A nanobody against a regulator of ribonuclease activity B domain-containing protein

The surface covered by the binder is made of one side of a helix and the neighbouring beta strands, and it mixes nonpolar patches with exposed charges. It belongs to a regulator of ribonuclease activity B domain-containing protein from Burkholderiales, and the binder is a 125-residue nanobody. All structures and outcomes here are computed, with each verdict resting on a prediction model's score for the interface rather than on an experiment.

Target sequence: MRKIIVAMAVLFLSTAYADRDALVIQALIANGSDTSKVHEIDFFLDFENLTQANVVAESMESQGFSVKVFENEDQTATIEAKKSLIPTLDNIHRISSYLDKLTTKHGGSYDGWGTEIVE

Starting nanobody sequence: EVQLVESGGGLVEAGGSLRLSCVASGLFFSLYAVAWFRQVPGQEREFVSHIRRSGGRTYYADSVKGRFTISRDNAKNAMYLQMNELKPDDTAVYYCAATYAAPRDYSSPSAYDFWGQGTQVTVSS

Computed backbone of the complex, before any changes:
């Protein structure tokens, strides 16, 4: 039992970087979140300028995200978006793939996601 | 294998400046959000500053806004805290922290997965 658990943990760590979304879910669970429940999840996107961010923000709003757009001092821009869902790996991967494609198309990048603990 | 090492602390007179560094090994800072916290003995860790993985938006505690600047240098796998106009109340052990997530509650220590050992900053009046 202990040897199998340790070997699985070590193996998982040695290959773990392949999946950032899985690592965030593990951190949620380790901090006491019940990932079988709906979470209000924050998503962060970065852009070279406000114009790119506004185009993406409109598209995300049409897909049910609640969106705030911020212009930074260096005139880059950031989207802070929210959507409520159950944070299963499949659900998060689907959104991550959508956001990666959307930002790449418009000159930005998807930074990642996080949420508050839901007990 | 993951290590965050703070440096640049020391003794400085009020009104002076220090630059703290945090160098990572076993992880790439370009893939993580990072933060500074500080702690006075007998008190809880206090949020100082946060910078997201992409380096877009930065966040500061009200008590340090306008005086401290967080930055990152992904080529050196390093994060920095430039501290200007230092006050005796800034005396603390300063900790570097990192997380996989993009946390909304970035001011909570529980949002961070990795921590350094800390560096002492002492500001004399």

Residues are numbered sequentially along each chain, without an antibody numbering scheme. At the start, the binder's CDR1 loop touches target Y17 through L31. In CDR2, R52 forms salt bridges with target D46 and D111, and R53 also pairs with D111. In CDR3, Y100 and A101 rest on L23 and V24 of the target helix, A102 lies against the target strands, and R104 pairs with target D42. Each round alters the incumbent, the best design so far, and is judged against it.

Round 1 substitutes L to I at position 27, in CDR1. Computed binding is about the same. Neither isomer keeps steady contact with the target, so moving the branch point of the side chain has little to act on. A salt bridge appears between binder R104 and target E116 without evident benefit, and the starting design remains the incumbent.

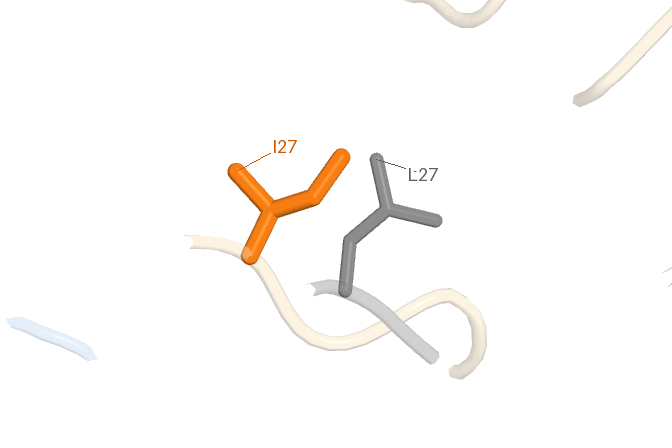
L to I at position 27, with no target residue near enough to draw; in the close-ups the old side chain is gray, the new one orange and target residues blue. These views use one predicted model apiece and draw its polar contacts as dashes; some don't hold up in repeat predictions, and the text doesn't count them.

Round 2 makes two substitutions in CDR1, F to S at position 29 and S to E at position 30. The pair is predicted to bind far more tightly. Neither original residue has a steady partner. Now S29 grazes target R20, while E30 lies against target R20 and L23 and forms a salt bridge with the arginine. The pose shifts, bringing binder L27 onto target L23 and binder Y32 onto target D111 and G112, at the cost of several CDR2 hydrogen bonds. The new packing and charge pairing plausibly help, but the credit cannot be divided between the substitutions. Both are carried forward.

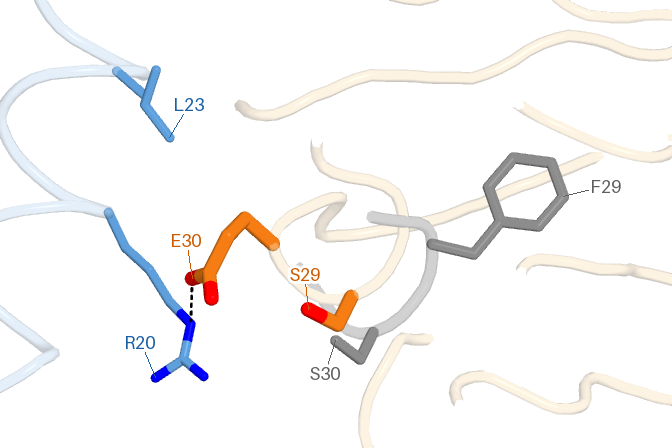
F to S at position 29 and S to E at position 30 near target R20 and L23, with the old binder laid onto the new pose.

Round 3 tries S to H at position 54, in CDR2. The score hardly distinguishes it from the incumbent. The serine only brushes target D46 and D111 in this pose, whereas the longer histidine reaches target S109 and hydrogen bonds to it. Such a bond may do little more than replace one with water. S54 stays.

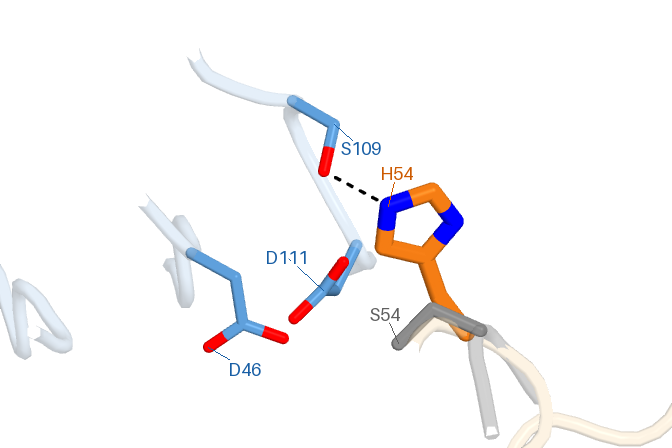
S to H at position 54, with target D46, S109 and D111.

In round 4 the substitution is E to L at position 30, and predicted binding is essentially unchanged. Leucine gives up the salt bridge but keeps contact with target R20 and L23 and extends to Y17 and A18. Binder L27 leaves target L23, and binder R57 meets target N72. The salt bridge is therefore dispensable, perhaps because broader nonpolar contact compensates for it. The incumbent keeps E30.

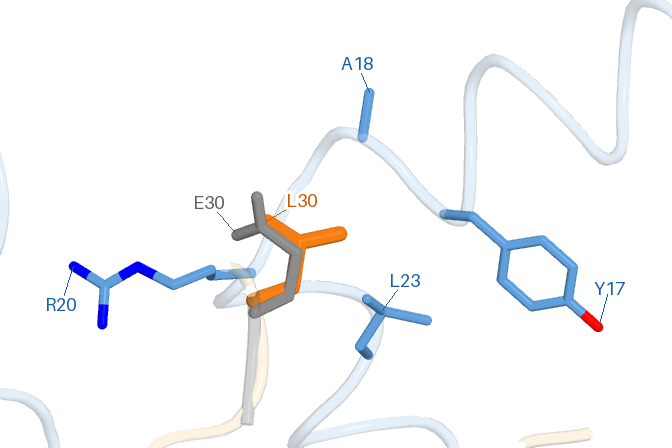
E to L at position 30, with target Y17, A18, R20 and L23.

Round 5 substitutes Y to R at position 100, in CDR3. Computed binding goes down steeply. The tyrosine lies on target L23 and V24, whereas the arginine variant cannot be placed on the target with confidence, so its contacts are unknown. A flexible, charged side chain is probably a poor replacement for a ring on this nonpolar part of the helix. Y100 is retained.

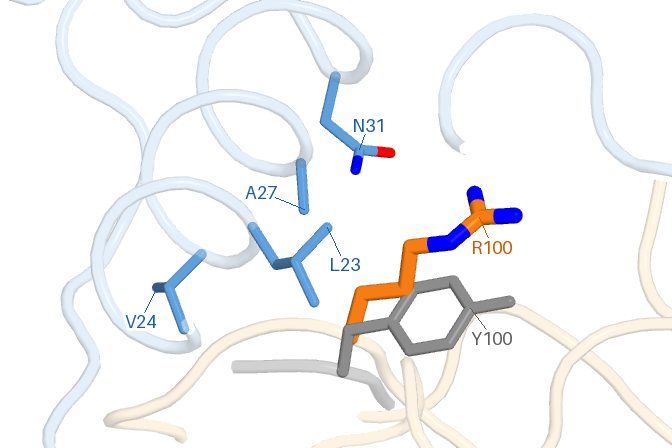
Y to R at position 100, with target L23, V24, A27 and N31.

Round 6 combines R to N at position 53 with R to S at position 57, both in CDR2. This design is far inferior by the score. R53 lies against target R20, despite their like charges, and hydrogen bonds to the backbone of target D111; N53 has no lasting contact. R57 forms a salt bridge with target D46 and a hydrogen bond with T76; S57 merely skims D46. The bridge from binder E30 to target R20 also disappears. The shorter, neutral residues seem unable to reach these partners, although either substitution could account for most of the loss. Both arginines stay.

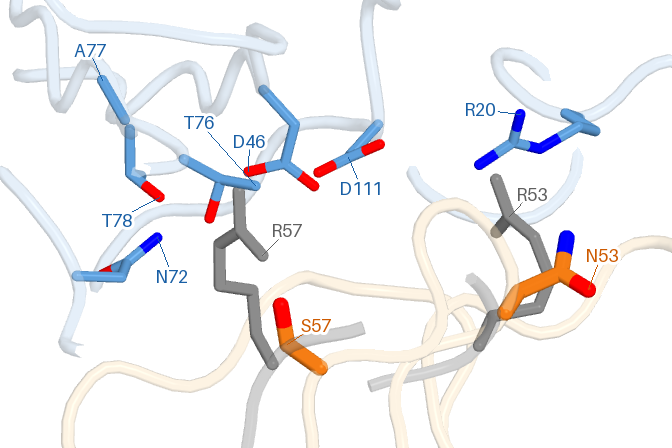
R to N at position 53 and R to S at position 57, with target residues including R20, D46, T76 and D111.

Round 7 tests Y to R at position 32, in CDR1, which is predicted to impair binding severely. The tyrosine rests on target D111 and G112. The arginine makes both a salt bridge and a backbone hydrogen bond with D111, while binder R57 loses its bond to target T76. These contacts look favourable on balance and do not explain the result. One possibility is that a long cation crowds an aspartate already flanked by binder R52 and R53. The incumbent is unchanged.

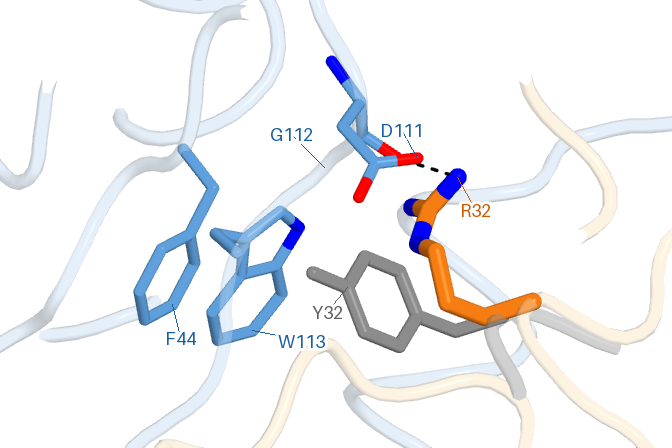
Y to R at position 32, with target F44, D111, G112 and W113.

Round 8 substitutes R to S at position 104, in CDR3. The variant is predicted to bind more weakly. The arginine forms salt bridges with target E40 and D42, bonds to the E40 backbone and lies against E116. Serine keeps only a faint contact with E116, and binder R57 loses its bridge to target D46. This acidic patch appears to reward a long, positive side chain even with target K82 nearby, and R104 is kept.

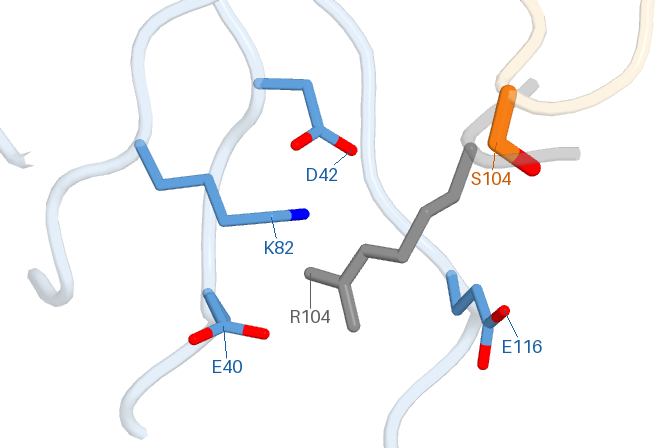
R to S at position 104, with target E40, D42, K82 and E116.

Round 9 makes the substitution Y to N at position 32. Computed binding goes up. In place of the ring's contact with target D111 and G112, the asparagine offers a hydrogen bond to the D111 backbone. The pose shifts, with binder L27 reaching target Y17 and binder R57 releasing target T76. Arginine also bonded to that backbone and fared much worse, so the bond alone is an unlikely explanation. A compact, neutral side chain may simply fit better. N32 joins the incumbent.

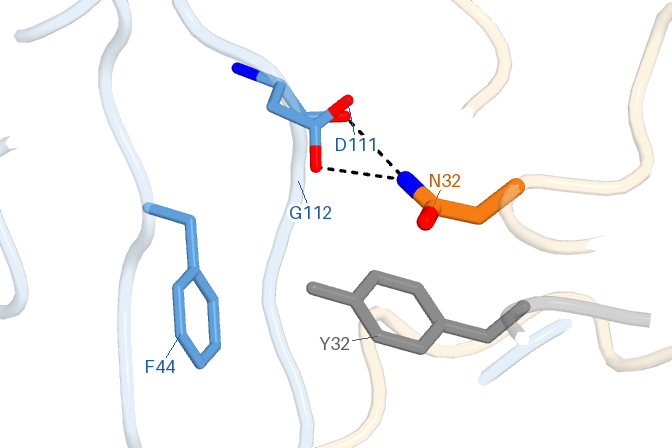
Y to N at position 32, with target F44, D111 and G112.

Round 10 tries G to R at position 55, in CDR2, with no appreciable effect on predicted binding. Glycine has no steady contact, and arginine only grazes target E48 and S109. In a shifted pose, binder R57 gains a salt bridge with target D74 and binder N32 loses its backbone bond. These changes may offset each other. G55 remains.

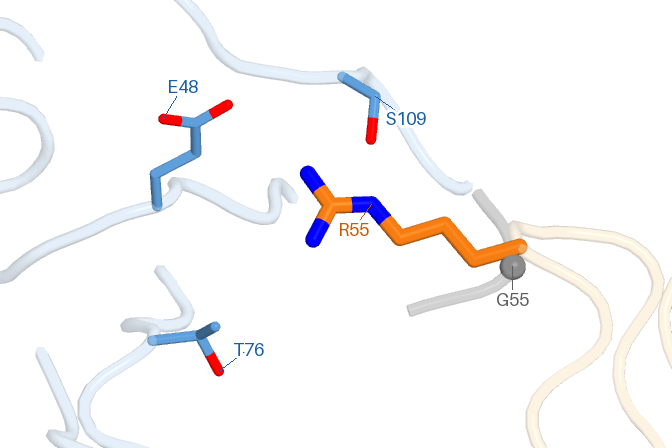
G to R at position 55, with target E48, T76 and S109.

Round 11 substitutes S to T at position 110, in CDR3. The two designs are about level by the score. Neither residue engages the target steadily, so the added methyl group has no partner, and the loss of contact between binder L27 and target Y17 carries no evident cost. The serine is kept.

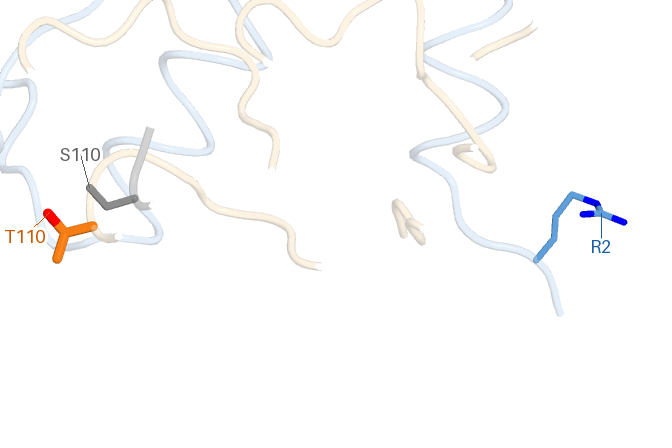
S to T at position 110, with target R2.

In round 12 the substitution is E to K at position 30. It is predicted to impair binding. Lysine still lies along target R20 and L23 and adds a hydrogen bond to the A18 backbone, but it puts a positive charge where glutamate paired with R20. The pose shifts, binder N32 loses its backbone bond, and binder R104 trades target E40 for E80. Since neutral leucine was tolerated here, repulsion from R20 is a likelier cause than the missing salt bridge. E30 stays.

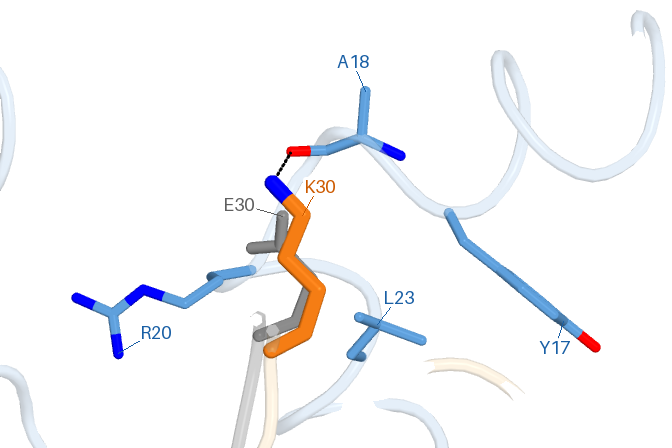
E to K at position 30, with target Y17, A18, R20 and L23.

Round 13 substitutes P to V at position 103, in CDR3. Computed binding rises sharply. Proline and valine alike make only marginal contact with target F44, and binder R104 actually loses its salt bridge with target E40, so the contacts do not account for the gain. Removing the proline ring frees the backbone and restores an amide hydrogen, which might let the loop around binder A102 and R104 settle more comfortably. V103 is carried forward.

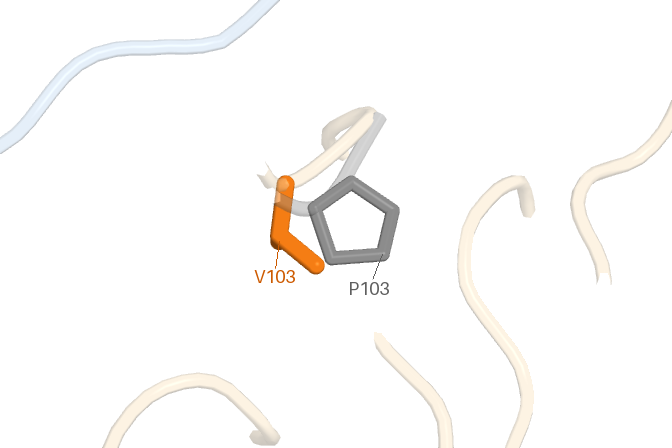
P to V at position 103, with no target residue near enough to draw.

Round 14 tests Y to R at position 106, also in CDR3. The result is inferior by the score. Neither side chain has a steady target partner, and the only other change is that binder R57 exchanges its bond to target N72 for interactions with D74 and T76. The cause is unclear, though the tyrosine may support the shape of the loop. Y106 is retained.

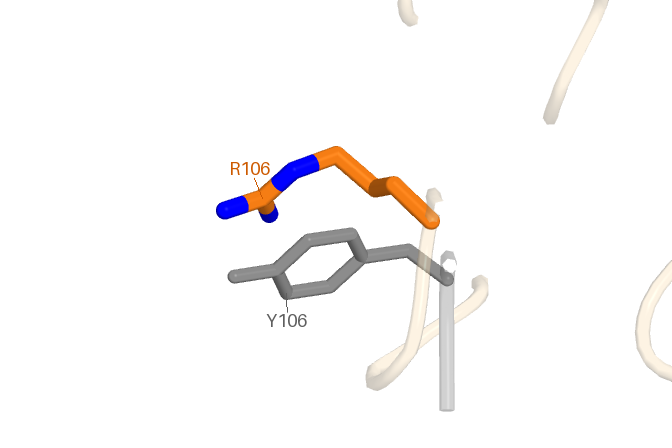
Y to R at position 106, with no target residue near enough to draw.

Round 15 pairs R to N at position 104 with D to V at position 113, both in CDR3. Together they are predicted to weaken binding. N104 lacks the arginine's salt bridge with target D42 and only brushes that residue and its neighbours. V113 cannot make the hydrogen bond that binder D113 forms with target N31, and binder R53 loses its bond to the target D111 backbone. The outcome agrees with round 8, but does not show what position 113 contributes alone. Neither substitution is adopted.

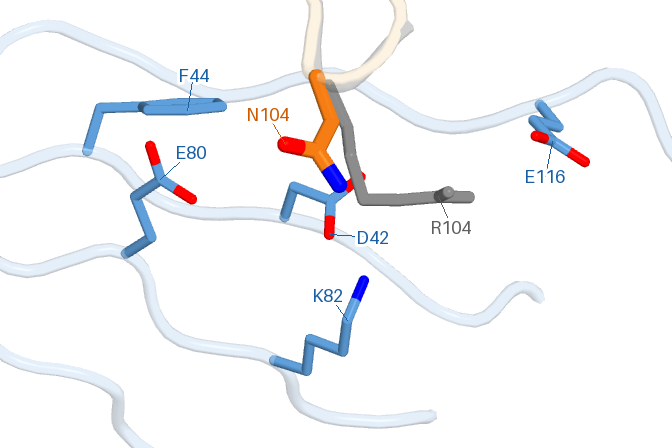
R to N at position 104, with target D42, F44, E80, K82 and E116.

Round 16 substitutes Y to L at position 100. The variant is predicted to bind much more weakly. Tyrosine covers both L23 and V24 of the target, whereas leucine reaches only L23. Binder N32, R52 and R53 each lose a contact with target D111, and new polar contacts from binder R57 do not make up the difference. With arginine also faring poorly, the position seems to need the breadth of a ring, beyond nonpolar character alone. Y100 stays.

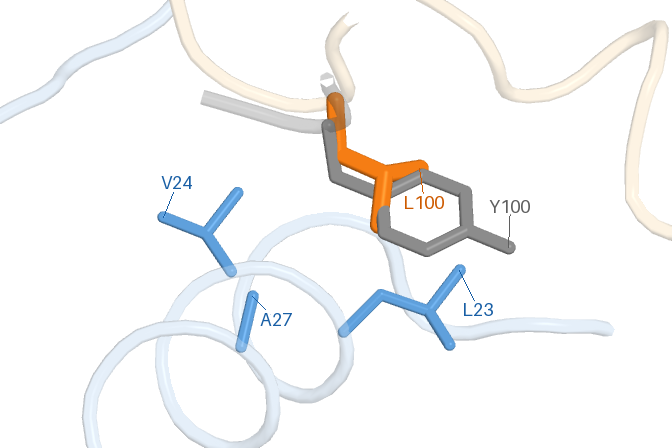
Y to L at position 100, with target L23, V24 and A27.

The best design overall is the one from round 13, which carries S29, E30, N32 and V103. It is far superior to the starting nanobody by the score, and its interface is predicted with confidence.

Final nanobody sequence: EVQLVESGGGLVEAGGSLRLSCVASGLFSELNAVAWFRQVPGQEREFVSHIRRSGGRTYYADSVKGRFTISRDNAKNAMYLQMNELKPDDTAVYYCAATYAAVRDYSSPSAYDFWGQGTQVTVSS

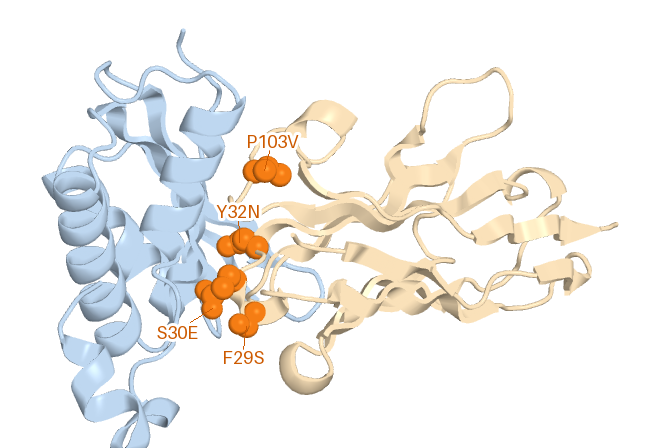
The whole final complex, with the target pale blue, the binder pale orange and the side chains that differ from the start as orange spheres.

On the target helix, the predictions favour a broad aromatic side chain over L23 and V24, supplied by binder Y100, and an acidic or nonpolar one at binder position 30 beside target R20, tested together with S29. On the strands, they favour a compact, neutral residue at binder position 32 near target D111, a long cation at 104 facing target D42, and valine over proline at 103. They also support keeping binder R53 and R57, although these were tested only as a pair. Binder R52, between target D46 and D111, and A102, against target F44, G112 and W113, belong to the modelled interface but were never varied. The substitutions to avoid are lysine at 30, arginine at 32, 100 or 106, leucine at 100, and short neutral residues at 104. Acidic as the strands are, an extra arginine improves predicted binding at none of the positions tried.